Designing an antibody Fv against an archaeal zinc ribbon protein

The target is a zinc ribbon domain-containing protein from Nitrososphaerota, or possibly one domain of it.

Target sequence: MNTCKLCDNTVENKGKFCIYHNNALDNLNSSYVIWKNRVDYIEREQYLKTLLEISTTGTLIKQVIMDELGR

The binder is an antibody Fv with a heavy variable domain, VH, and a light one, VL.

Starting design: VH: EVKLVESGGGLVQPGGSLRLSCATSGFTFSDYFMAWVRQPPGKALEWLAFINNNPNDPTTDYSASVKGRFTISRDNSQSILYLQMNTLRAEDSATYYCARRGRGSPGYQYWGQGTLVTVSA VL: QVLMTQTPLSLPVSLGDQASISCRSSQSPDPLLGPGYLEWYLQKPGQSPKLLIYKTSNRFSGVPDRFSGSGSGTDFTLKISRVEAEDLGVYYCFQLLGNTYTFGGGTKLEIK

The site on the target is largely helical. It includes the stretch from S31 to V39, the loop residues D40 and Y41, and a mostly nonpolar patch around L51, I54 and I61. At the start, VH gathers around target residues N37 to Y41, while CDR-L1 of VL reaches across to target S31, I34, W35 and I54.

Every structure and binding outcome here is a computer prediction, and none has been measured. Residues are numbered sequentially along each chain, without a standard antibody scheme. Binder residues carry the label VH or VL, and each mutant is built on, and compared with, the best design so far.

1. VH F50N leaves predicted binding about the same. In CDR-H2, the phenylalanine ring lies against target R38, whereas the smaller, polar asparagine makes no lasting contact. Elsewhere, the backbones of VL P31 and VL L32 gain hydrogen bonds to target W35 and S31, and VH R101 loses one to the target V39 backbone. The ring seems dispensable, or these shifts offset its loss. The substitution is not kept.

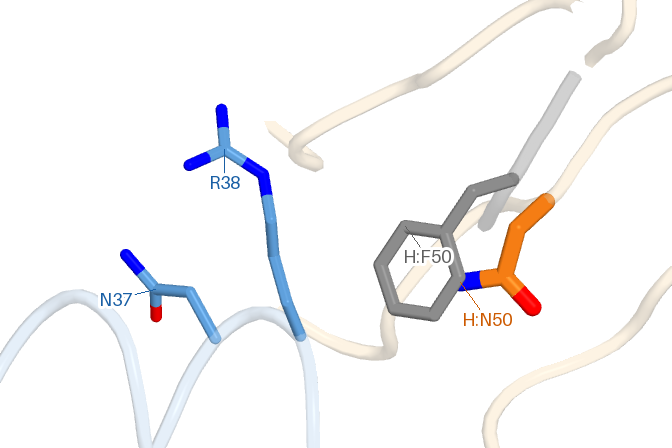
VH F50N near target N37 and R38, with the old side chain in gray, the new one in orange and target residues in blue. Here and below, any dashes link polar atoms that lie close in one sampled model; some don't hold up in repeat predictions, and the text doesn't count them.

2. With VL Y37F, the modelled interaction is essentially unchanged. This CDR-L1 tyrosine rests on target W35 and V39. Phenylalanine, the same ring without the hydroxyl, stays on W35 and trades V39 for target T50 and I54. Either ring suits these largely nonpolar neighbours, and the hydroxyl appears to add little. Tyrosine stays.

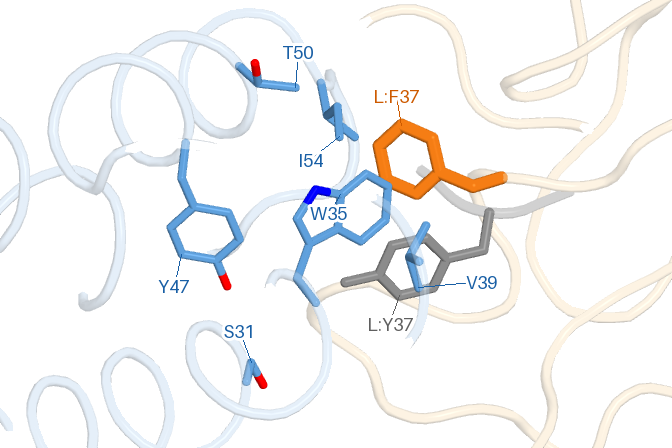
VL Y37F with target S31, W35, V39, Y47, T50 and I54.

3. The VH F33V mutant is predicted to bind more weakly. The CDR-H1 phenylalanine spans target N37, R38, V39 and D40, and with valine the complex has no reliably modelled arrangement. A broad, flat ring can cover a stretch of surface that a short, branched side chain cannot, which probably explains the loss. Phenylalanine is retained.

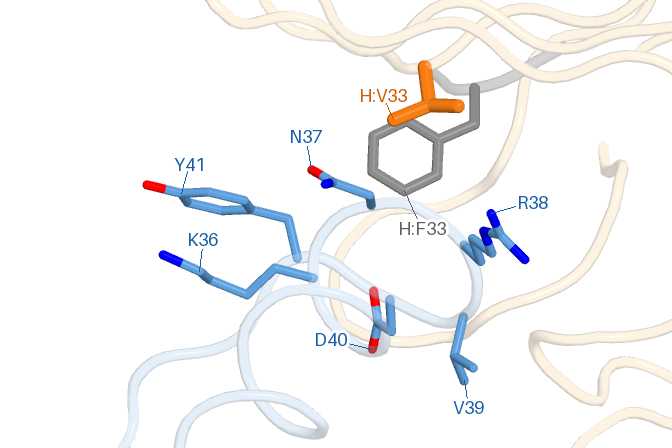
VH F33V beside the target stretch from K36 to Y41.

4. VH G104P makes little difference to predicted binding. The backbone of this CDR-H3 glycine hydrogen-bonds to target D40. Proline, which has no amide hydrogen to donate, makes no persistent contact, and the binder shifts on the target. VH R101 gives up its bond to the target V39 backbone and forms a salt bridge with D40, so one polar contact may stand in for another. The starting design remains the best so far.

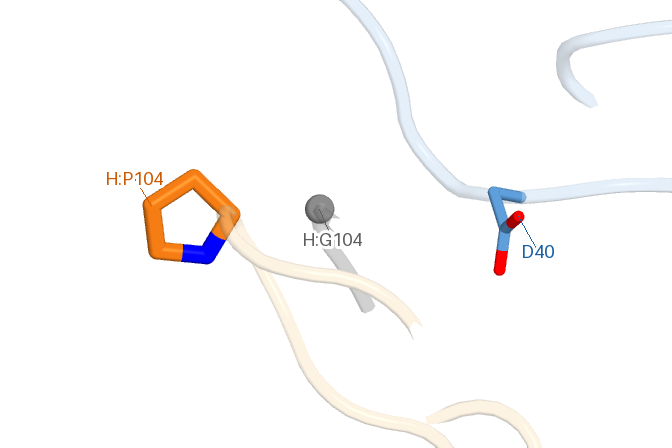
VH G104P and target D40.

5. For VL L33T, the modelled interaction is about as strong as before. Leucine in CDR-L1 leans on target I34, a nonpolar pairing that the shorter threonine does not maintain. Nearby, VL P31 picks up target W35 and I54, while VL Y37 leaves W35. The contact with I34 appears replaceable, and the substitution is set aside.

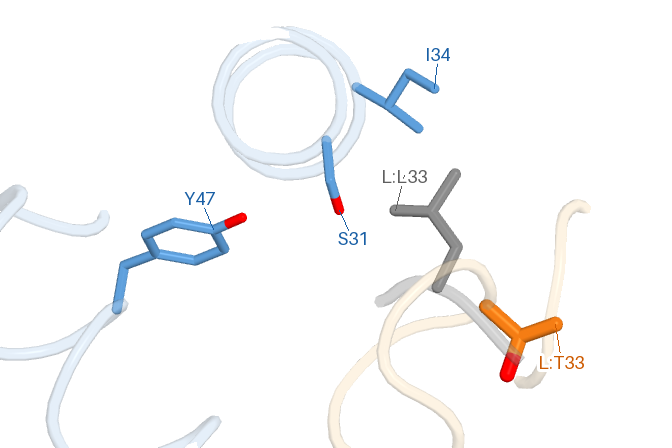
VL L33T with target S31, I34 and Y47.

6. VL L33D/L97N/Y101R is predicted to bind more tightly. In CDR-L1, VL D33 only grazes target I34 and W35, where leucine had rested on I34. In CDR-L3, VL N97 brushes target W35 and V39, where leucine had no stable contact. VL R101 preserves the tyrosine's hydrogen bond to the target R38 backbone, despite bringing two positive charges close together. VL G98 and VL N99 also gain hydrogen bonds to R38. This richer polar network may outweigh the repulsion, but no single substitution can take the credit. All three are carried forward.

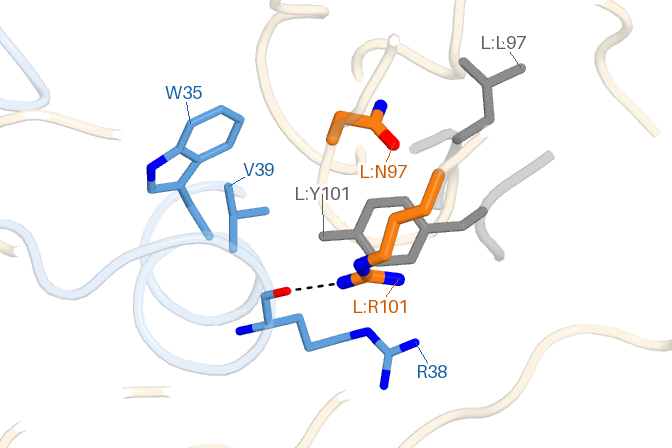
VL Y101R and VL L97N with target W35, R38 and V39.

7. VL N99E has no clear effect on the modelled interaction. The CDR-L3 asparagine hydrogen-bonds to target R38. Glutamate could in principle form a salt bridge there, yet it makes only glancing contact. An opposite charge nearby does not guarantee an ion pair, and the original bond does not seem essential either. Asparagine stays.

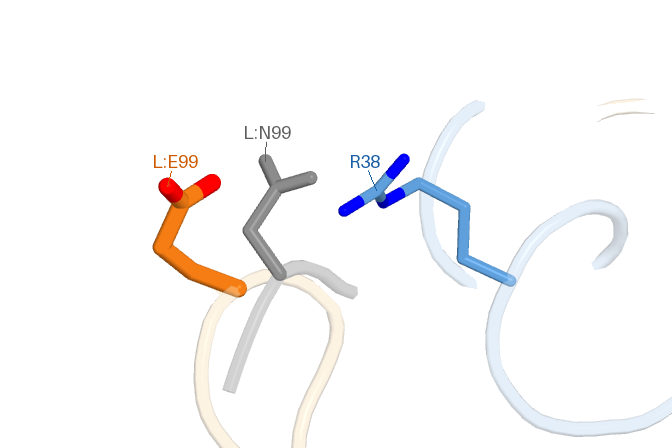
VL N99E and target R38.

8. With VL L38V, the modelled interaction gets much stronger. Neither leucine nor valine at this CDR-L1 position has a sustained contact with the target, so the effect is presumably indirect, perhaps through how the loop sits. VL P31 gains a backbone hydrogen bond to target W35 and settles against I54, while the VL L32 backbone bonds to target S31. The same contacts appear in mutant 1 without a benefit, so they do not fully explain the size of the gain. This becomes the best design so far.

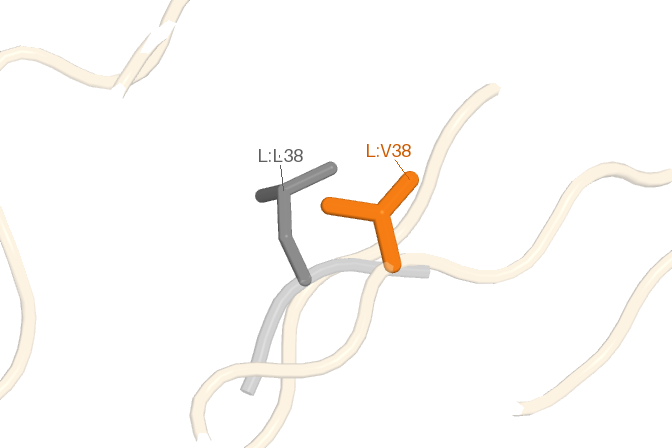
VL L38V, with no target residue close enough to be drawn.

9. VL G98P is predicted to bind far more weakly. Like the glycine, proline makes a backbone hydrogen bond to target R38, and it adds packing against target I34, W35, R38 and V39. However, VL P31 loses its hold on target W35 and I54, and VL L32 no longer packs against target S31. A rigid ring in CDR-L3 may displace CDR-L1, so that added local contact costs more than it brings. Glycine is retained.

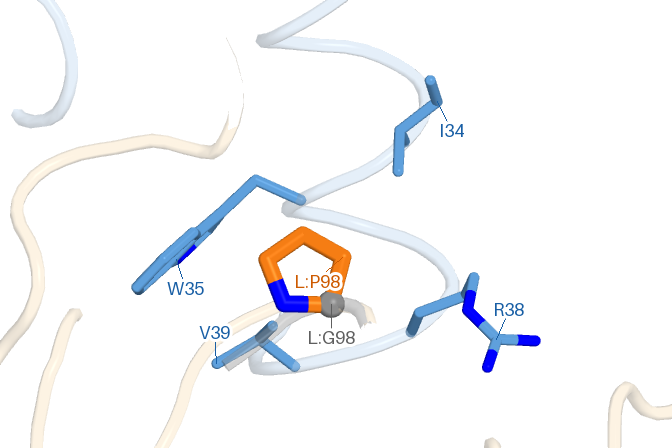
VL G98P with target I34, W35, R38 and V39.

10. The modelled interaction gets weaker with VL P31L. Proline lies against target I54 and makes a backbone hydrogen bond to target W35. Leucine does neither, merely skimming target S31 and L51, and its neighbour VL L32 loses target I61. Both side chains are nonpolar, so proline's compact shape and restricted backbone are probably what suit this spot. The mutant is dropped.

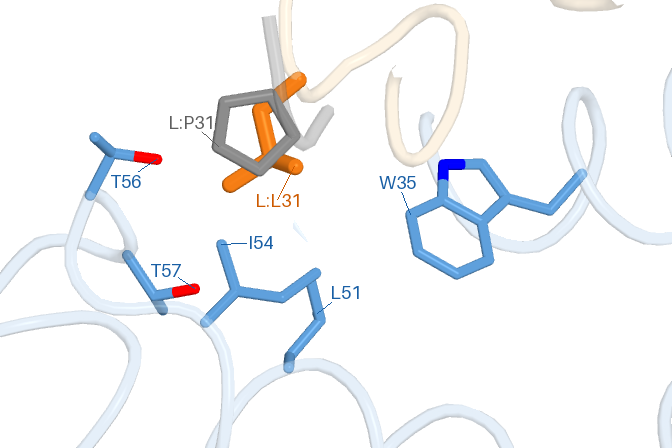
VL P31L with target W35, L51, I54, T56 and T57.

11. VL R101D makes the modelled interaction much weaker. Aspartate replaces the like-charge encounter with target R38 by a salt bridge, which looks attractive in isolation. But the hydrogen bond to the R38 backbone disappears, as does the salt bridge that VH R101 makes with target D40 in the best design so far. Tyrosine and arginine both reach the R38 backbone, suggesting that a long hydrogen-bond donor matters more here than complementary charge. Arginine stays.

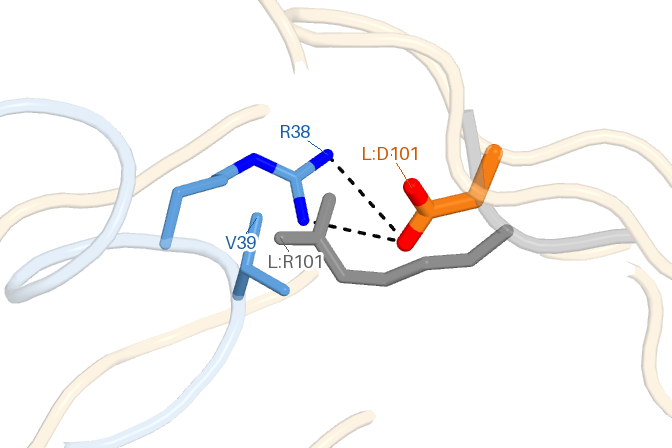
VL R101D with target R38 and V39.

12. The mutant combining VH T59L with VL P31H/P35W is predicted to bind much more weakly. In CDR-H2, VH L59 packs against target N37, which threonine only brushed. VL H31 touches target I54 and T56 but lacks proline's backbone bond to target W35. The new tryptophan at VL position 35 contacts target W35, as the proline did. The salt bridge between VH R101 and target D40 is also lost. Given mutant 10, replacing VL P31 is a plausible contributor, though the three effects cannot be separated. None is kept.

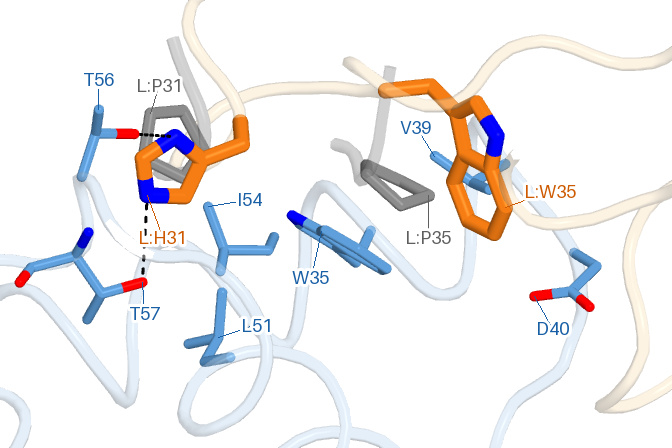
VL P31H/P35W with target W35, V39, D40, L51, I54, T56 and T57.

13. VL G34A weakens the modelled interaction. This CDR-L1 glycine lightly touches target W35 and V39, and alanine lightly touches only W35. Further away, VH R101 loses its salt bridge with target D40, and VL G98 its bond to target R38. The local contacts explain little, but the loop may need a backbone shape or a close approach that only glycine allows. Glycine remains.

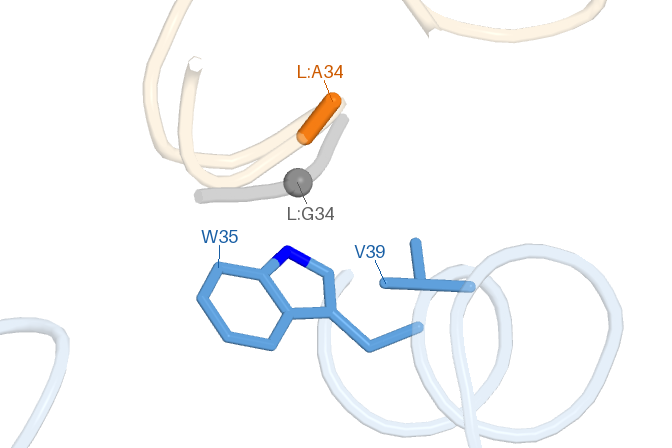
VL G34A with target W35 and V39.

14. The VL L96I mutant is predicted to bind more tightly. Both isomers at this CDR-L3 position pack against target V39, and isoleucine, which branches closer to the backbone, may fit it better. Around target R38, VH T59 gains packing, the positive charge of VL R101 is no longer close, and the VL G98 hydrogen bond is lost. Relief of repulsion could contribute, although it also occurs in mutant 13 without a net gain. The substitution is carried forward.

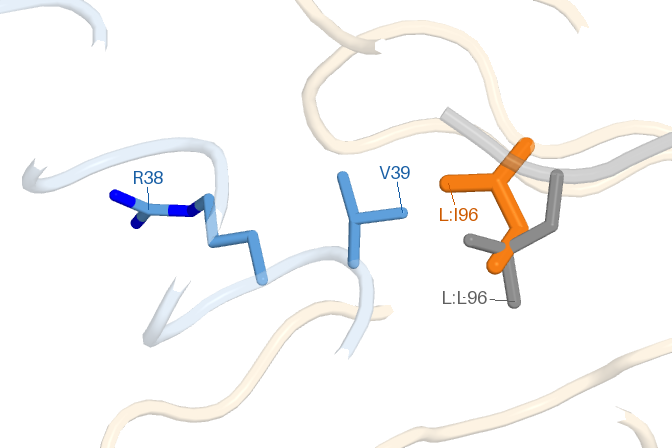
VL L96I with target R38 and V39.

15. With VL G34W, the modelled interaction gets far weaker. Tryptophan packs against target W35 and V39, which glycine scarcely reaches, but the backbone hydrogen bonds from VL P31 to target W35 and from VL L32 to target S31 both disappear. The large ring seems to push CDR-L1 out of place. Together with the alanine result, this suggests that even a small side chain is unwelcome here. Glycine is kept.

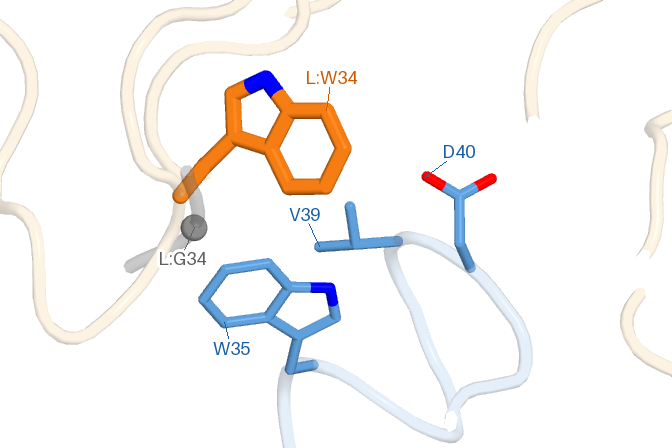
VL G34W with target W35, V39 and D40.

16. VH G102A together with VL P31V/L32G is predicted to bind far more weakly. Beforehand, VH G102 in CDR-H3 just touches target D40, while VL P31 and VL L32 make backbone bonds to target W35 and S31 and cover target I54, T56 and I61. The mutant yields no dependable model of the complex, so its contacts cannot be read. Losing both CDR-L1 side chains is a likely cause, but the VH substitution may share in it. All three are discarded.

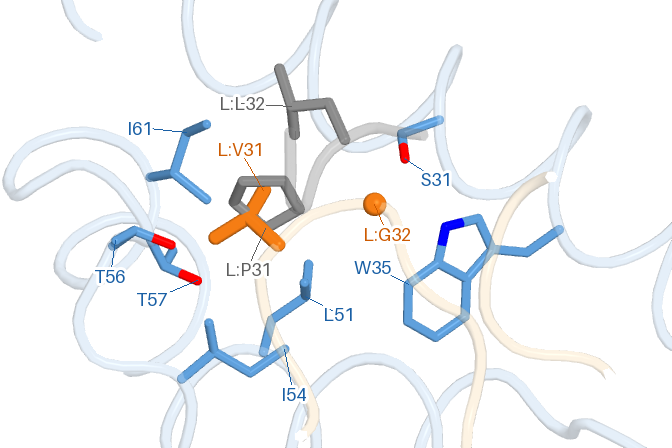
VL P31V/L32G with target S31, W35, L51, I54, T56, T57 and I61.

The best design overall is mutant 14, which carries VL L33D/L38V/L96I/L97N/Y101R and an unchanged VH. It is predicted to bind much more tightly than the starting design, and its interface is modelled with confidence.

Final design: VH: EVKLVESGGGLVQPGGSLRLSCATSGFTFSDYFMAWVRQPPGKALEWLAFINNNPNDPTTDYSASVKGRFTISRDNSQSILYLQMNTLRAEDSATYYCARRGRGSPGYQYWGQGTLVTVSA VL: QVLMTQTPLSLPVSLGDQASISCRSSQSPDPLDGPGYVEWYLQKPGQSPKLLIYKTSNRFSGVPDRFSGSGSGTDFTLKISRVEAEDLGVYYCFQINGNTRTFGGGTKLEIK

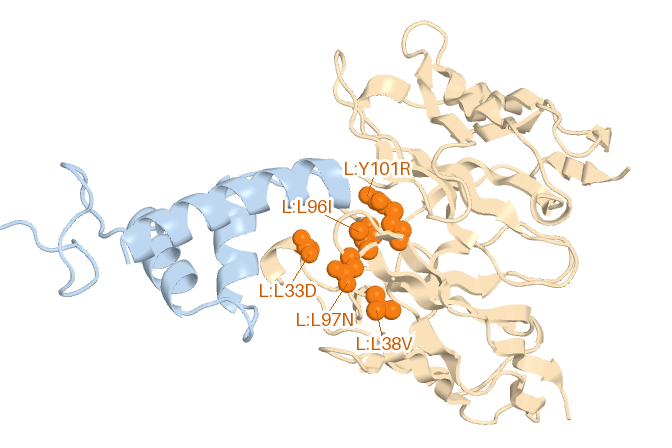
The whole final complex, with the target in pale blue, the binder in pale orange and the side chains that differ from the start as orange spheres.

The predictions favor a binder that holds target N37 to Y41 with a mix of packing and polar contacts. That means a broad aromatic ring at VH 33, isoleucine at VL 96 against target V39, and a long donor such as arginine at VL 101 for the target R38 backbone. In the final model, salt bridges from VH D61 to target R38 and from VH R101 to target D40 complete this grip, along with a hydrogen bond from VH N52 to the target N37 backbone, though these residues are not themselves varied.

Across target S31, W35, I54 and I61, the predictions favor proline at VL 31 followed by leucine at VL 32, with valine at VL 38 apparently helping indirectly. They disfavor shrinking VH F33 to valine, replacing VL P31, adding a side chain at VL G34, putting proline at VL G98, and placing aspartate at VL 101 simply to pair with target R38. On this target, extra packing or a new salt bridge tends not to pay when it costs the existing backbone hydrogen bonds.